A glutamine on one of the target's helices lies in the middle of this binding site, ringed by other helical residues and flanked by strands that carry both charged and aromatic side chains. The target is a bacterial bifunctional deaminase-reductase C-terminal domain-containing protein from Actinomycetota, possibly just one domain of it. The binder is a 112-residue nanobody, numbered sequentially rather than by an antibody scheme. All structures and binding changes here come from a computational model judging predicted interfaces, not from measurement.

Target sequence: MLLMKQGPEVKTMANILLARNLATSLGGSSRALSPKSDRIRFHQIRTLAKAILIGGQSYRNEPYSKLSLPLYISSRTLNEGAVGNKFIFNQDPAWLINRALLEQGYPVLIEGGVNFISSLIAESLIDRLYITRVNQDGDGHLFDESNLHKNYERQSIEIIDGVSFESWGVKLKSSD

Starting nanobody: EVQLVESGGGLVQAGGSLRLSCVASGIDVGKSLMAWYRQPPGNERDWVATILEGITAYADSVKGRFTVSRDNAKNTLYLQMNSLEPEDTATYYCWDVLRDIWGQGTLVTVSS

Predicted complex (target, then binder):
């Protein structure tokens, strides 16, 4: 039986919420910015992933204790090791992607923080980027969109109750 | 207004196959985060499958037997169910995740 090929292979995904001022958090948490529709989408996107990848700051600040998926943490300050399905490495984000893909298969989902995702965008290492844009300001670290526009193109947008839900893919190389 | 209408359910013997359809109006199925859930008699809804932009995932209990697909021209989401087991007996629902809209459901009964 001939297997039908489904669209382009996606190995890495990321899910980001951006405030109007490009902050990724309010009061130390992205949850304060996240409407119900984004939280439902956020959790449903997790069903597509074989593993979740985060930075050390996100591990300290967000409730990952109940996550059933394998969790890969890149941190320069946490002790390396494994507890259950949580794996801490003193390695950079690109290394962490390769390790998770090798051990768990694809796709893997990068959930933050902002520095972790920004470094991967700069290197075009995220195949699909899902961005929620809310019409509210945050007070946390600002996301710099310059590498997003340089390396990625928006492939779709849906607007629901003033919230934008965007899908971005890696930009096809221009000949000029 | 968004509406989702499931069809294709029915009575089938164990080992058989069915294809469920979810016809959508008011949304573009090809751009939407969609899922299939099922509710066995007397139980809560269980996740079956998710699709977003060609990326699919399946519950362990259905992997290798069920396939999600879509026909963008007909704005329809499909669930192909093969090698059906009595434990697959349930009402099957499609779900537009962002809009939190469910179809009415279609009953699948798998006899032993």
């Amino acid at each position: 039986m001939l297997l039908m090929k489904q669209g382009p292979e996606v190995k890495t995904m990321a899910n980001i919420l951006l405030a109007r001022n490009l902050a990724t958090s309010l009061g130390g948490s992205s949850r304060a910015l996240s409407p119900k529709s984004d939280r439902i989408r956020f959790h449903q996107i997790r069903t597509l992933a074989k593993a979740i990848l985060i930075g050390g700051q996100s591990y300290r600040n967000e409730p990952y204790s109940k996550l059933s998926l394998p969790l890969y943490i890149s941190s320069r300050t946490l002790n390396e090791g494994a507890v259950g399905n949580k794996f801490i490495f003193n390695q950079d984000p690109a290394w962490l992607i390769n390790r998770a893909l090798l051990e768990q298969g694809y796709p893997v989902l990068i959930e933050g923080g902002v520095n972790f995702i920004s470094s991967l965008i700069a290197e075009s290492l995220i195949d699909r980027l899902y961005i929620t844009r809310v019409n509210q300001d945050g007070d946390g670290h600002l996301f710099d969109e310059s590498n997003l526009h340089k390396n990625y193109e928006r492939q779709s947008i849906e607007i629901i109750d003033g919230v934008s839900f965007e899908s971005w893919g890696v930009k096809l190389k221009s000949s000029d | 207004e968004v509406q989702l209408v499931e069809s294709g359910g029915g009575l089938v013997q164990a080992g058989g196959s069915l294809r469920l359809s979810c016809v959508a109006s008011g949304i573009d199925v090809g751009k939407s985060l969609m899922a299939w859930y099922r509710q066995p008699p007397g139980n809560e809804r269980d996740w079956v499958a998710t699709i977003l932009e060609g990326i699919t995932a399946y519950a362990d209990s259905v992997k290798g037997r069920f396939t999600v697909s879509r026909d963008n021209a007909k704005n329809t989401l499909y669930l192909q169910m093969n090698s059906l087991e009595p434990e697959d007996t349930a009402t099957y629902y499609c779900w537009d995740v962002l809009r939190d809209i469910w179809g009415q459901g279609t009953l699948v009964t798998v006899s032993s």

That glutamine is target Q44. Each step makes one swap in the binder and is compared with the running best, initially the starting design.

## Step 1: L33→Y

Q: What happens when L33→Y puts an aromatic ring in CDR1?

A: The predicted effect is strongly negative. Binder L33 rests against target R41 and Q44, whereas the tyrosine variant cannot be placed with confidence. The ring may be too bulky to fit against the helix.

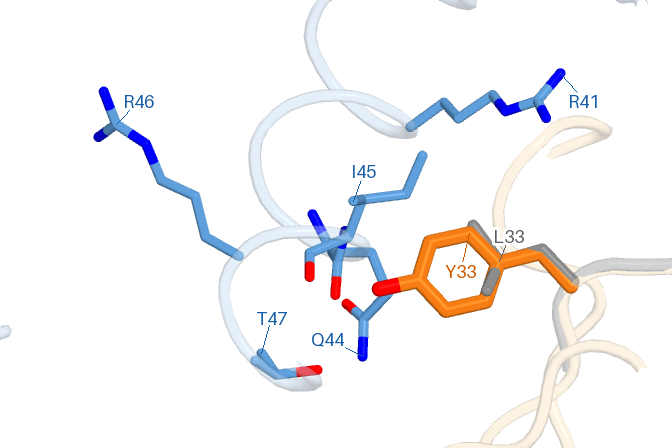
L33→Y, overlaid on the earlier pose near target R41 and Q44, with the old side chain gray, the new one orange and target residues blue. Here and below, any dashes link polar atoms that lie close in one sampled model; the text goes by what most predictions agree on, which may be fewer bonds.

## Step 2: W95→Y

Q: How does W95→Y fare in CDR3?

A: It is predicted to bind worse. The tryptophan covers target I40 and Q44, but tyrosine keeps no lasting contact, probably because its smaller ring falls short. Binder T50 also loses its hydrogen bond to target T47.

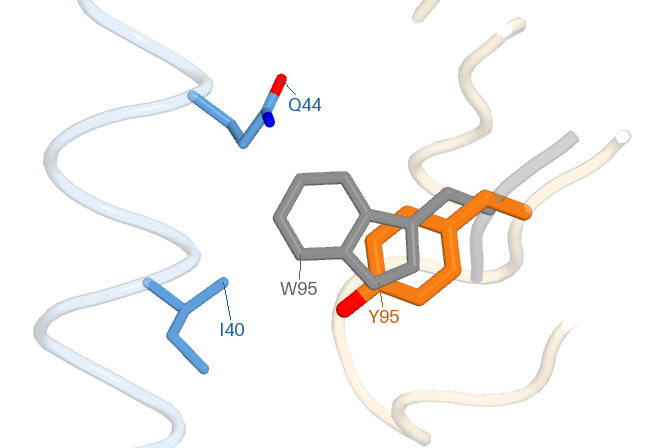
W95→Y with target I40 and Q44.

## Step 3: G30→S

Q: Does G30→S in CDR1 make a difference?

A: The swap is predicted to be neutral. Neither residue consistently reaches the target, so the added hydroxyl has no partner there. The running best keeps its glycine.

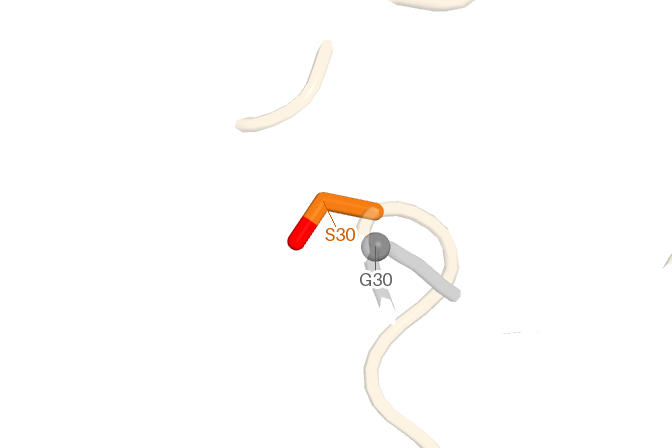
G30→S, with no target residue near enough to draw.

## Step 4: A57→S

Q: What does A57→S do in CDR2?

A: Predicted binding is about the same, and the swap is not kept. Serine preserves alanine's contact with target L48 and adds a hydrogen bond to the backbone of target T47. That bond may only repay the cost of stripping water from the hydroxyl.

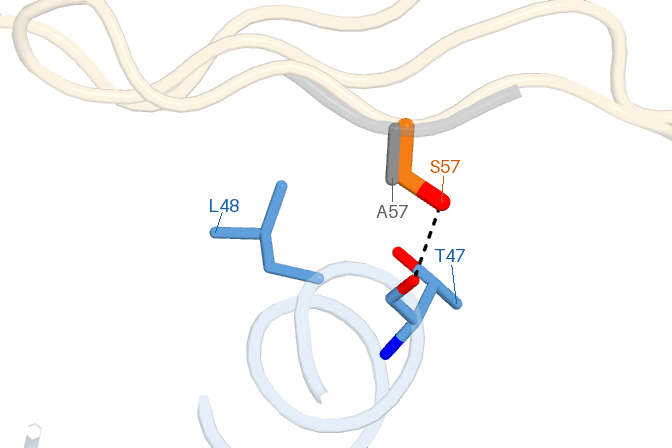
A57→S with target T47 and L48.

## Step 5: T50→F

Q: What follows from T50→F in CDR2?

A: This is predicted to be highly deleterious. Threonine hydrogen-bonds to target Q44 and T47 while touching L48. Phenylalanine cannot make those bonds and needs much more room, which may explain why no reliable binding arrangement emerges.

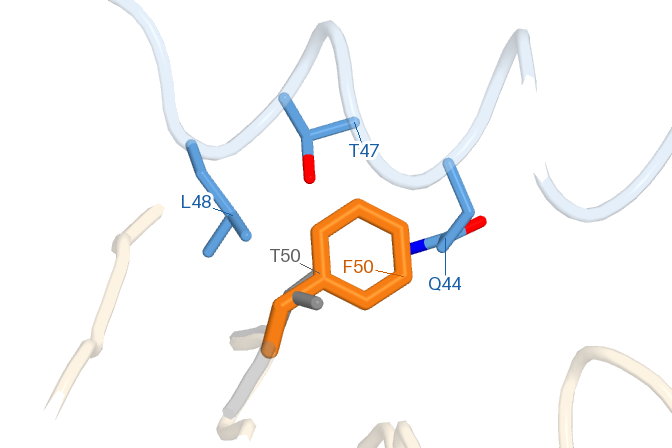
T50→F, overlaid on the earlier pose, with target Q44, T47 and L48.

## Step 6: G54→E

Q: What comes of adding a negative charge to CDR2 with G54→E?

A: The predicted effect is strongly positive. Glycine has no regular contact with the target, while glutamate forms a salt bridge with R128, a strand residue already paired with binder E53. The gain probably comes from adding a favorable charge pair without giving up a contact. This variant becomes the running best, and E54 is carried forward.

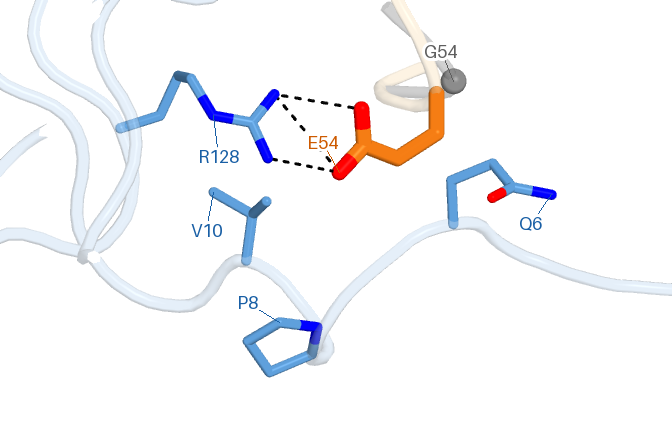
G54→E with target Q6, P8, V10 and R128.

## Step 7: L33→T

Q: How does L33→T in CDR1 compare with the running best?

A: It is predicted to bind far worse, and its position on the target becomes uncertain. Threonine is shorter and more polar than leucine, so it probably cannot reproduce the fit against target R41 and Q44.

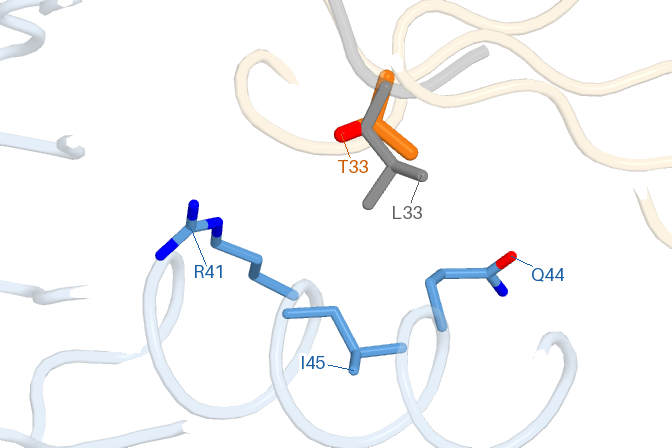
L33→T with target R41, Q44 and I45.

## Step 8: T50→H

Q: What about a polar ring in CDR2, with T50→H?

A: Again the predicted effect is strongly negative, with no trustworthy model of the complex. Histidine can form hydrogen bonds, yet it fares much as phenylalanine does. The space among target Q44, T47 and L48 seems to call for something as compact as threonine.

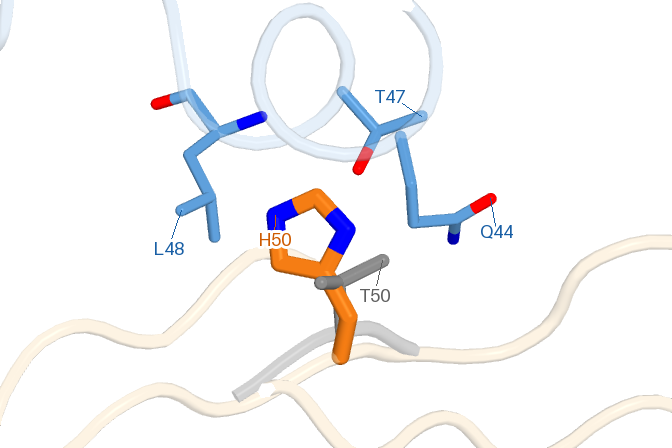
T50→H, overlaid on the earlier pose, with target Q44, T47 and L48.

## Step 9: E53→Y

Q: Where does E53→Y in CDR2 lead?

A: The variant is predicted to bind far worse. Glutamate makes a salt bridge with target R128 and hydrogen bonds to Y130 and S167. With tyrosine the model settles on no dependable arrangement, suggesting that a hydroxyl on a rigid ring cannot serve this polar cluster.

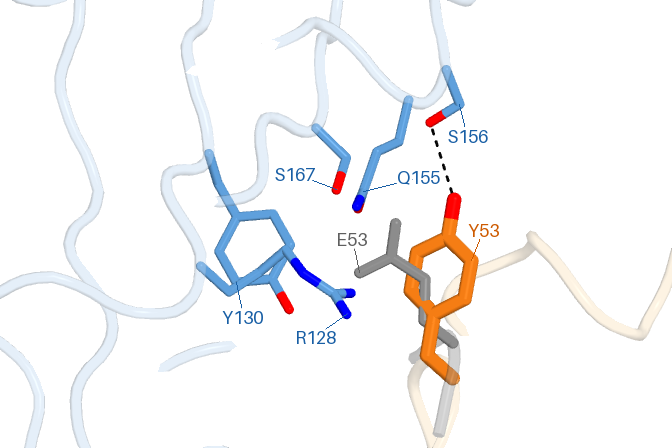
E53→Y with target R128, Y130 and S167.

## Step 10: E53→F

Q: And E53→F, the same ring without the hydroxyl?

A: It too is predicted to be highly deleterious. Phenylalanine leans against target S167 but forms neither the salt bridge nor the hydrogen bonds. Binder L52 also loses touch with target I45, so the ring appears to disturb its neighbor as well.

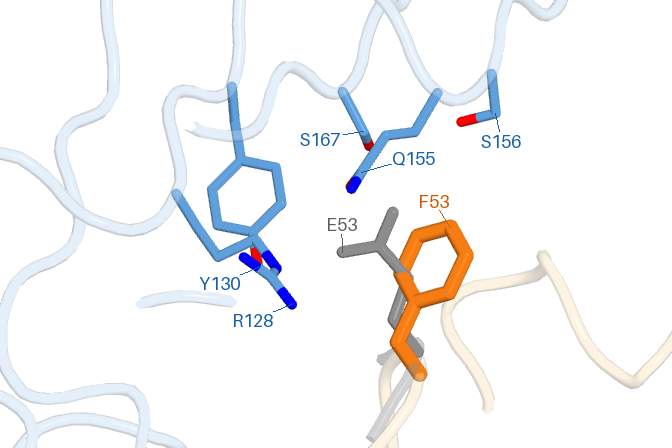
E53→F with target R128, Y130 and S167.

## Step 11: I55→E

Q: What does a further acid in CDR2, I55→E, bring?

A: The predicted effect is negative, and large. Isoleucine nestles against the nonpolar target residues V10, M13 and L48. With glutamate the nanobody binds differently in the model: E55 pairs with target R99, touches L102 and sits near the similarly charged E103. The original hydrophobic patch probably cannot accommodate a charge, and the new salt bridge does not compensate.

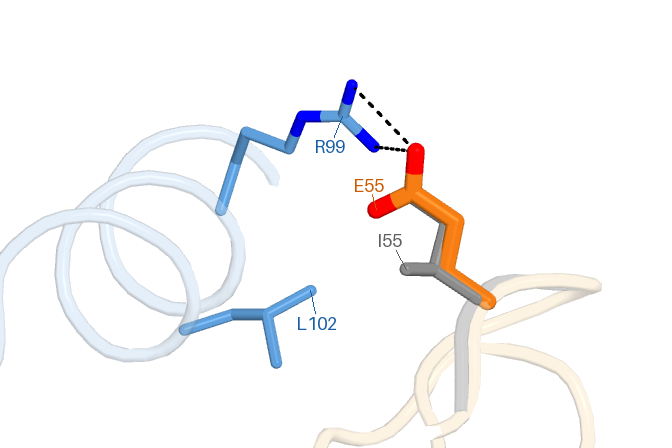
I55→E, with the old binder overlaid on the new pose, beside target R99 and L102.

## Step 12: W95→N

Q: How does the CDR3 swap W95→N turn out?

A: It is predicted to bind far worse, leaving the complex poorly defined. Asparagine offers little of the surface that tryptophan spreads over target I40 and Q44. Together with the milder loss for tyrosine, this suggests that the position needs a broad nonpolar face.

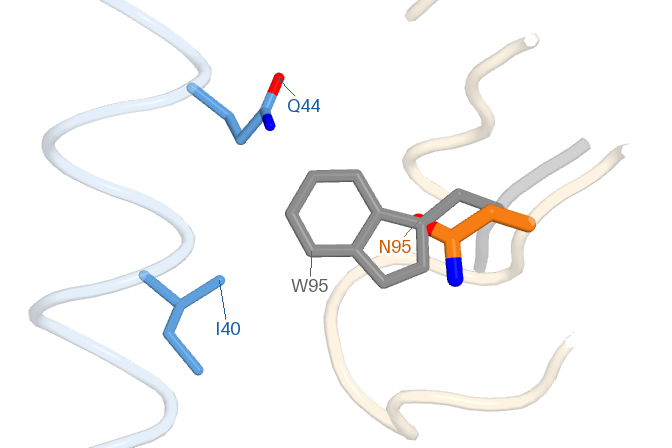
W95→N with target I40 and Q44.

## Step 13: L33→A

Q: What is the result of trimming a CDR1 side chain with L33→A?

A: The swap is predicted to be highly deleterious, and no convincing placement is found. A methyl group likely leaves a gap beside target R41 and Q44. Since larger and smaller replacements all do badly, leucine's particular size and shape seem to matter.

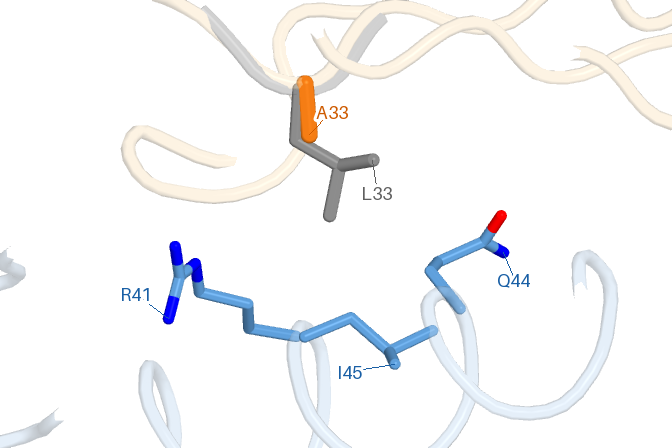
L33→A with target R41, Q44 and I45.

## Step 14: A57→G

Q: What if A57→G removes a side chain from CDR2?

A: This is predicted to be beneficial. Alanine sits against target L48, while glycine only grazes T47 and L48. Binder framework residue K63 also no longer lies near target K50, another positive charge. Extra backbone freedom may ease that repulsion, though the contacts do not settle the cause. G57 joins E54 in the new running best.

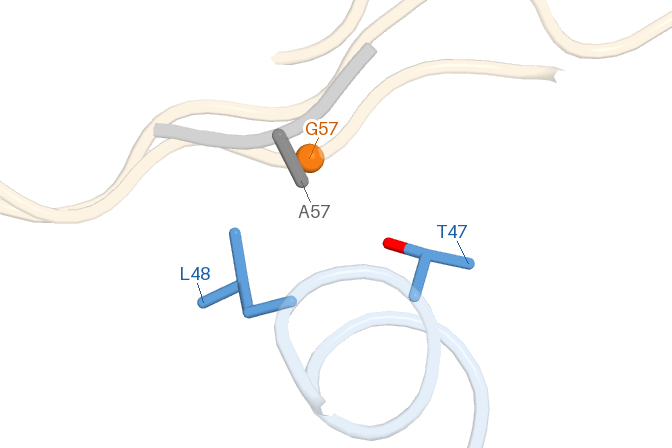
A57→G with target T47 and L48.

## Step 15: E54→K

Q: What does reversing a CDR2 charge with E54→K do?

A: The variant is predicted to bind worse. The salt bridge to target R128 disappears, and lysine merely brushes target Q6 and G7. Binder E53 also loses its hydrogen bond to target Y130. This supports the idea that position 54 helps through its negative charge, rather than simply by having a long side chain.

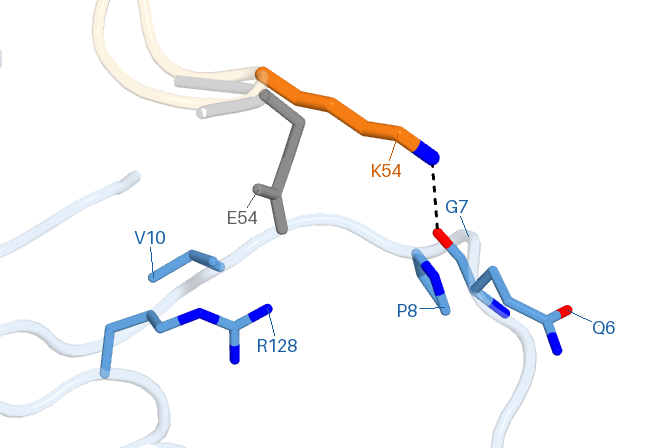
E54→K with target Q6, G7 and R128.

## Step 16: A35→S

Q: How does A35→S in CDR1 play out?

A: The predicted effect is negative. Alanine only skims target Q44, and serine hydrogen-bonds to it, so the contacts alone do not explain the loss. As with serine at position 57, a new hydrogen bond is no guarantee of a better prediction.

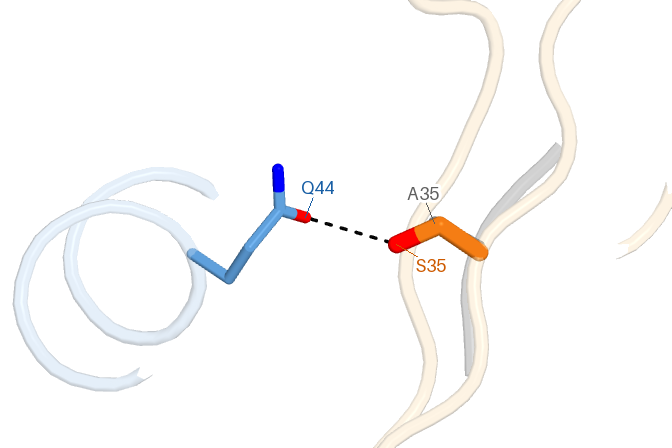
A35→S with target Q44.

## Step 17: E53→Q

Q: What happens when E53→Q turns a CDR2 acid into an amide?

A: The swap is predicted to be neutral and is not kept. Glutamine gives up the salt bridge but still lies against target R128, and it hydrogen-bonds to R128, Y130, Q155 and S167. Binder S32 also gains a hydrogen bond to target E158. Shape and hydrogen bonding seem to matter more here than charge, at least with E54 next door.

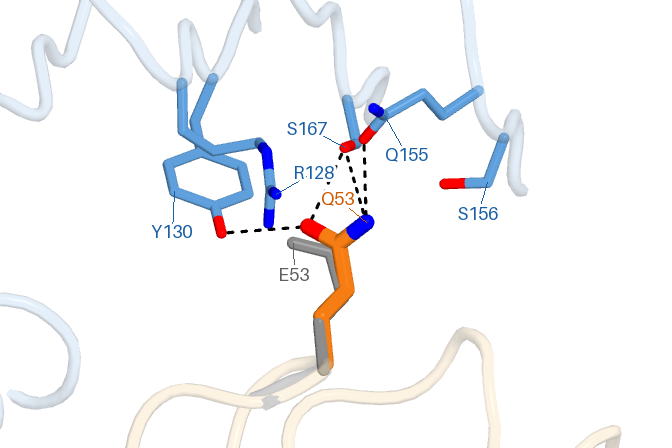
E53→Q with target R128, Y130, Q155 and S167.

## What this target wants

The best design overall carries G54→E and A57→G. It is predicted to bind far better than the starting nanobody, with a confidently modelled interface.

Final nanobody: EVQLVESGGGLVQAGGSLRLSCVASGIDVGKSLMAWYRQPPGNERDWVATILEEITGYADSVKGRFTVSRDNAKNTLYLQMNSLEPEDTATYYCWDVLRDIWGQGTLVTVSS

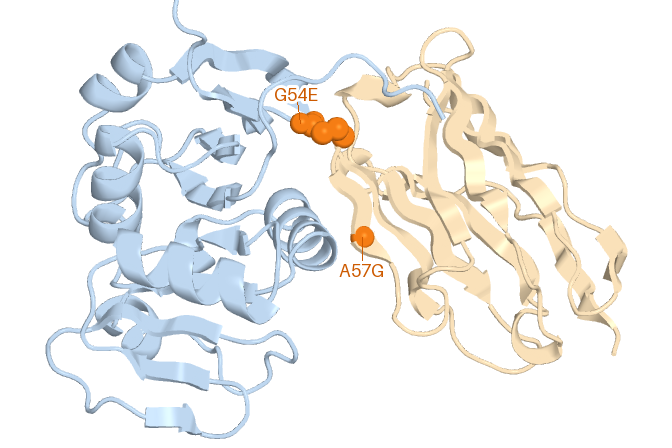
The final complex, with the target pale blue, the binder pale orange and the changed residues as orange spheres.

Against the helix around target Q44, the predictions favor a close fit: leucine at binder position 33, a small hydrogen-bonding threonine at 50 and a broad tryptophan at 95. Alanine is preferred to serine at 35, and glycine does best of the residues tried at 57.

Around target R128, they favor an acid at binder position 54 and glutamate or glutamine at 53. Position 55 appears to need a hydrophobic side chain for target V10, M13 and L48.

Other binder contacts are modelled but never varied. Y37, W47 and V97 meet the helix, L52 and L98 bridge helix and strands, and R99 forms a salt bridge with target E158.

The predictions argue against rings at binder positions 33, 50 and 53, smaller residues at 33 and 95, a positive charge at 54 and a negative one at 55. The largest predicted gain comes from giving a previously idle position a charge that complements the target, while leaving the existing packing intact.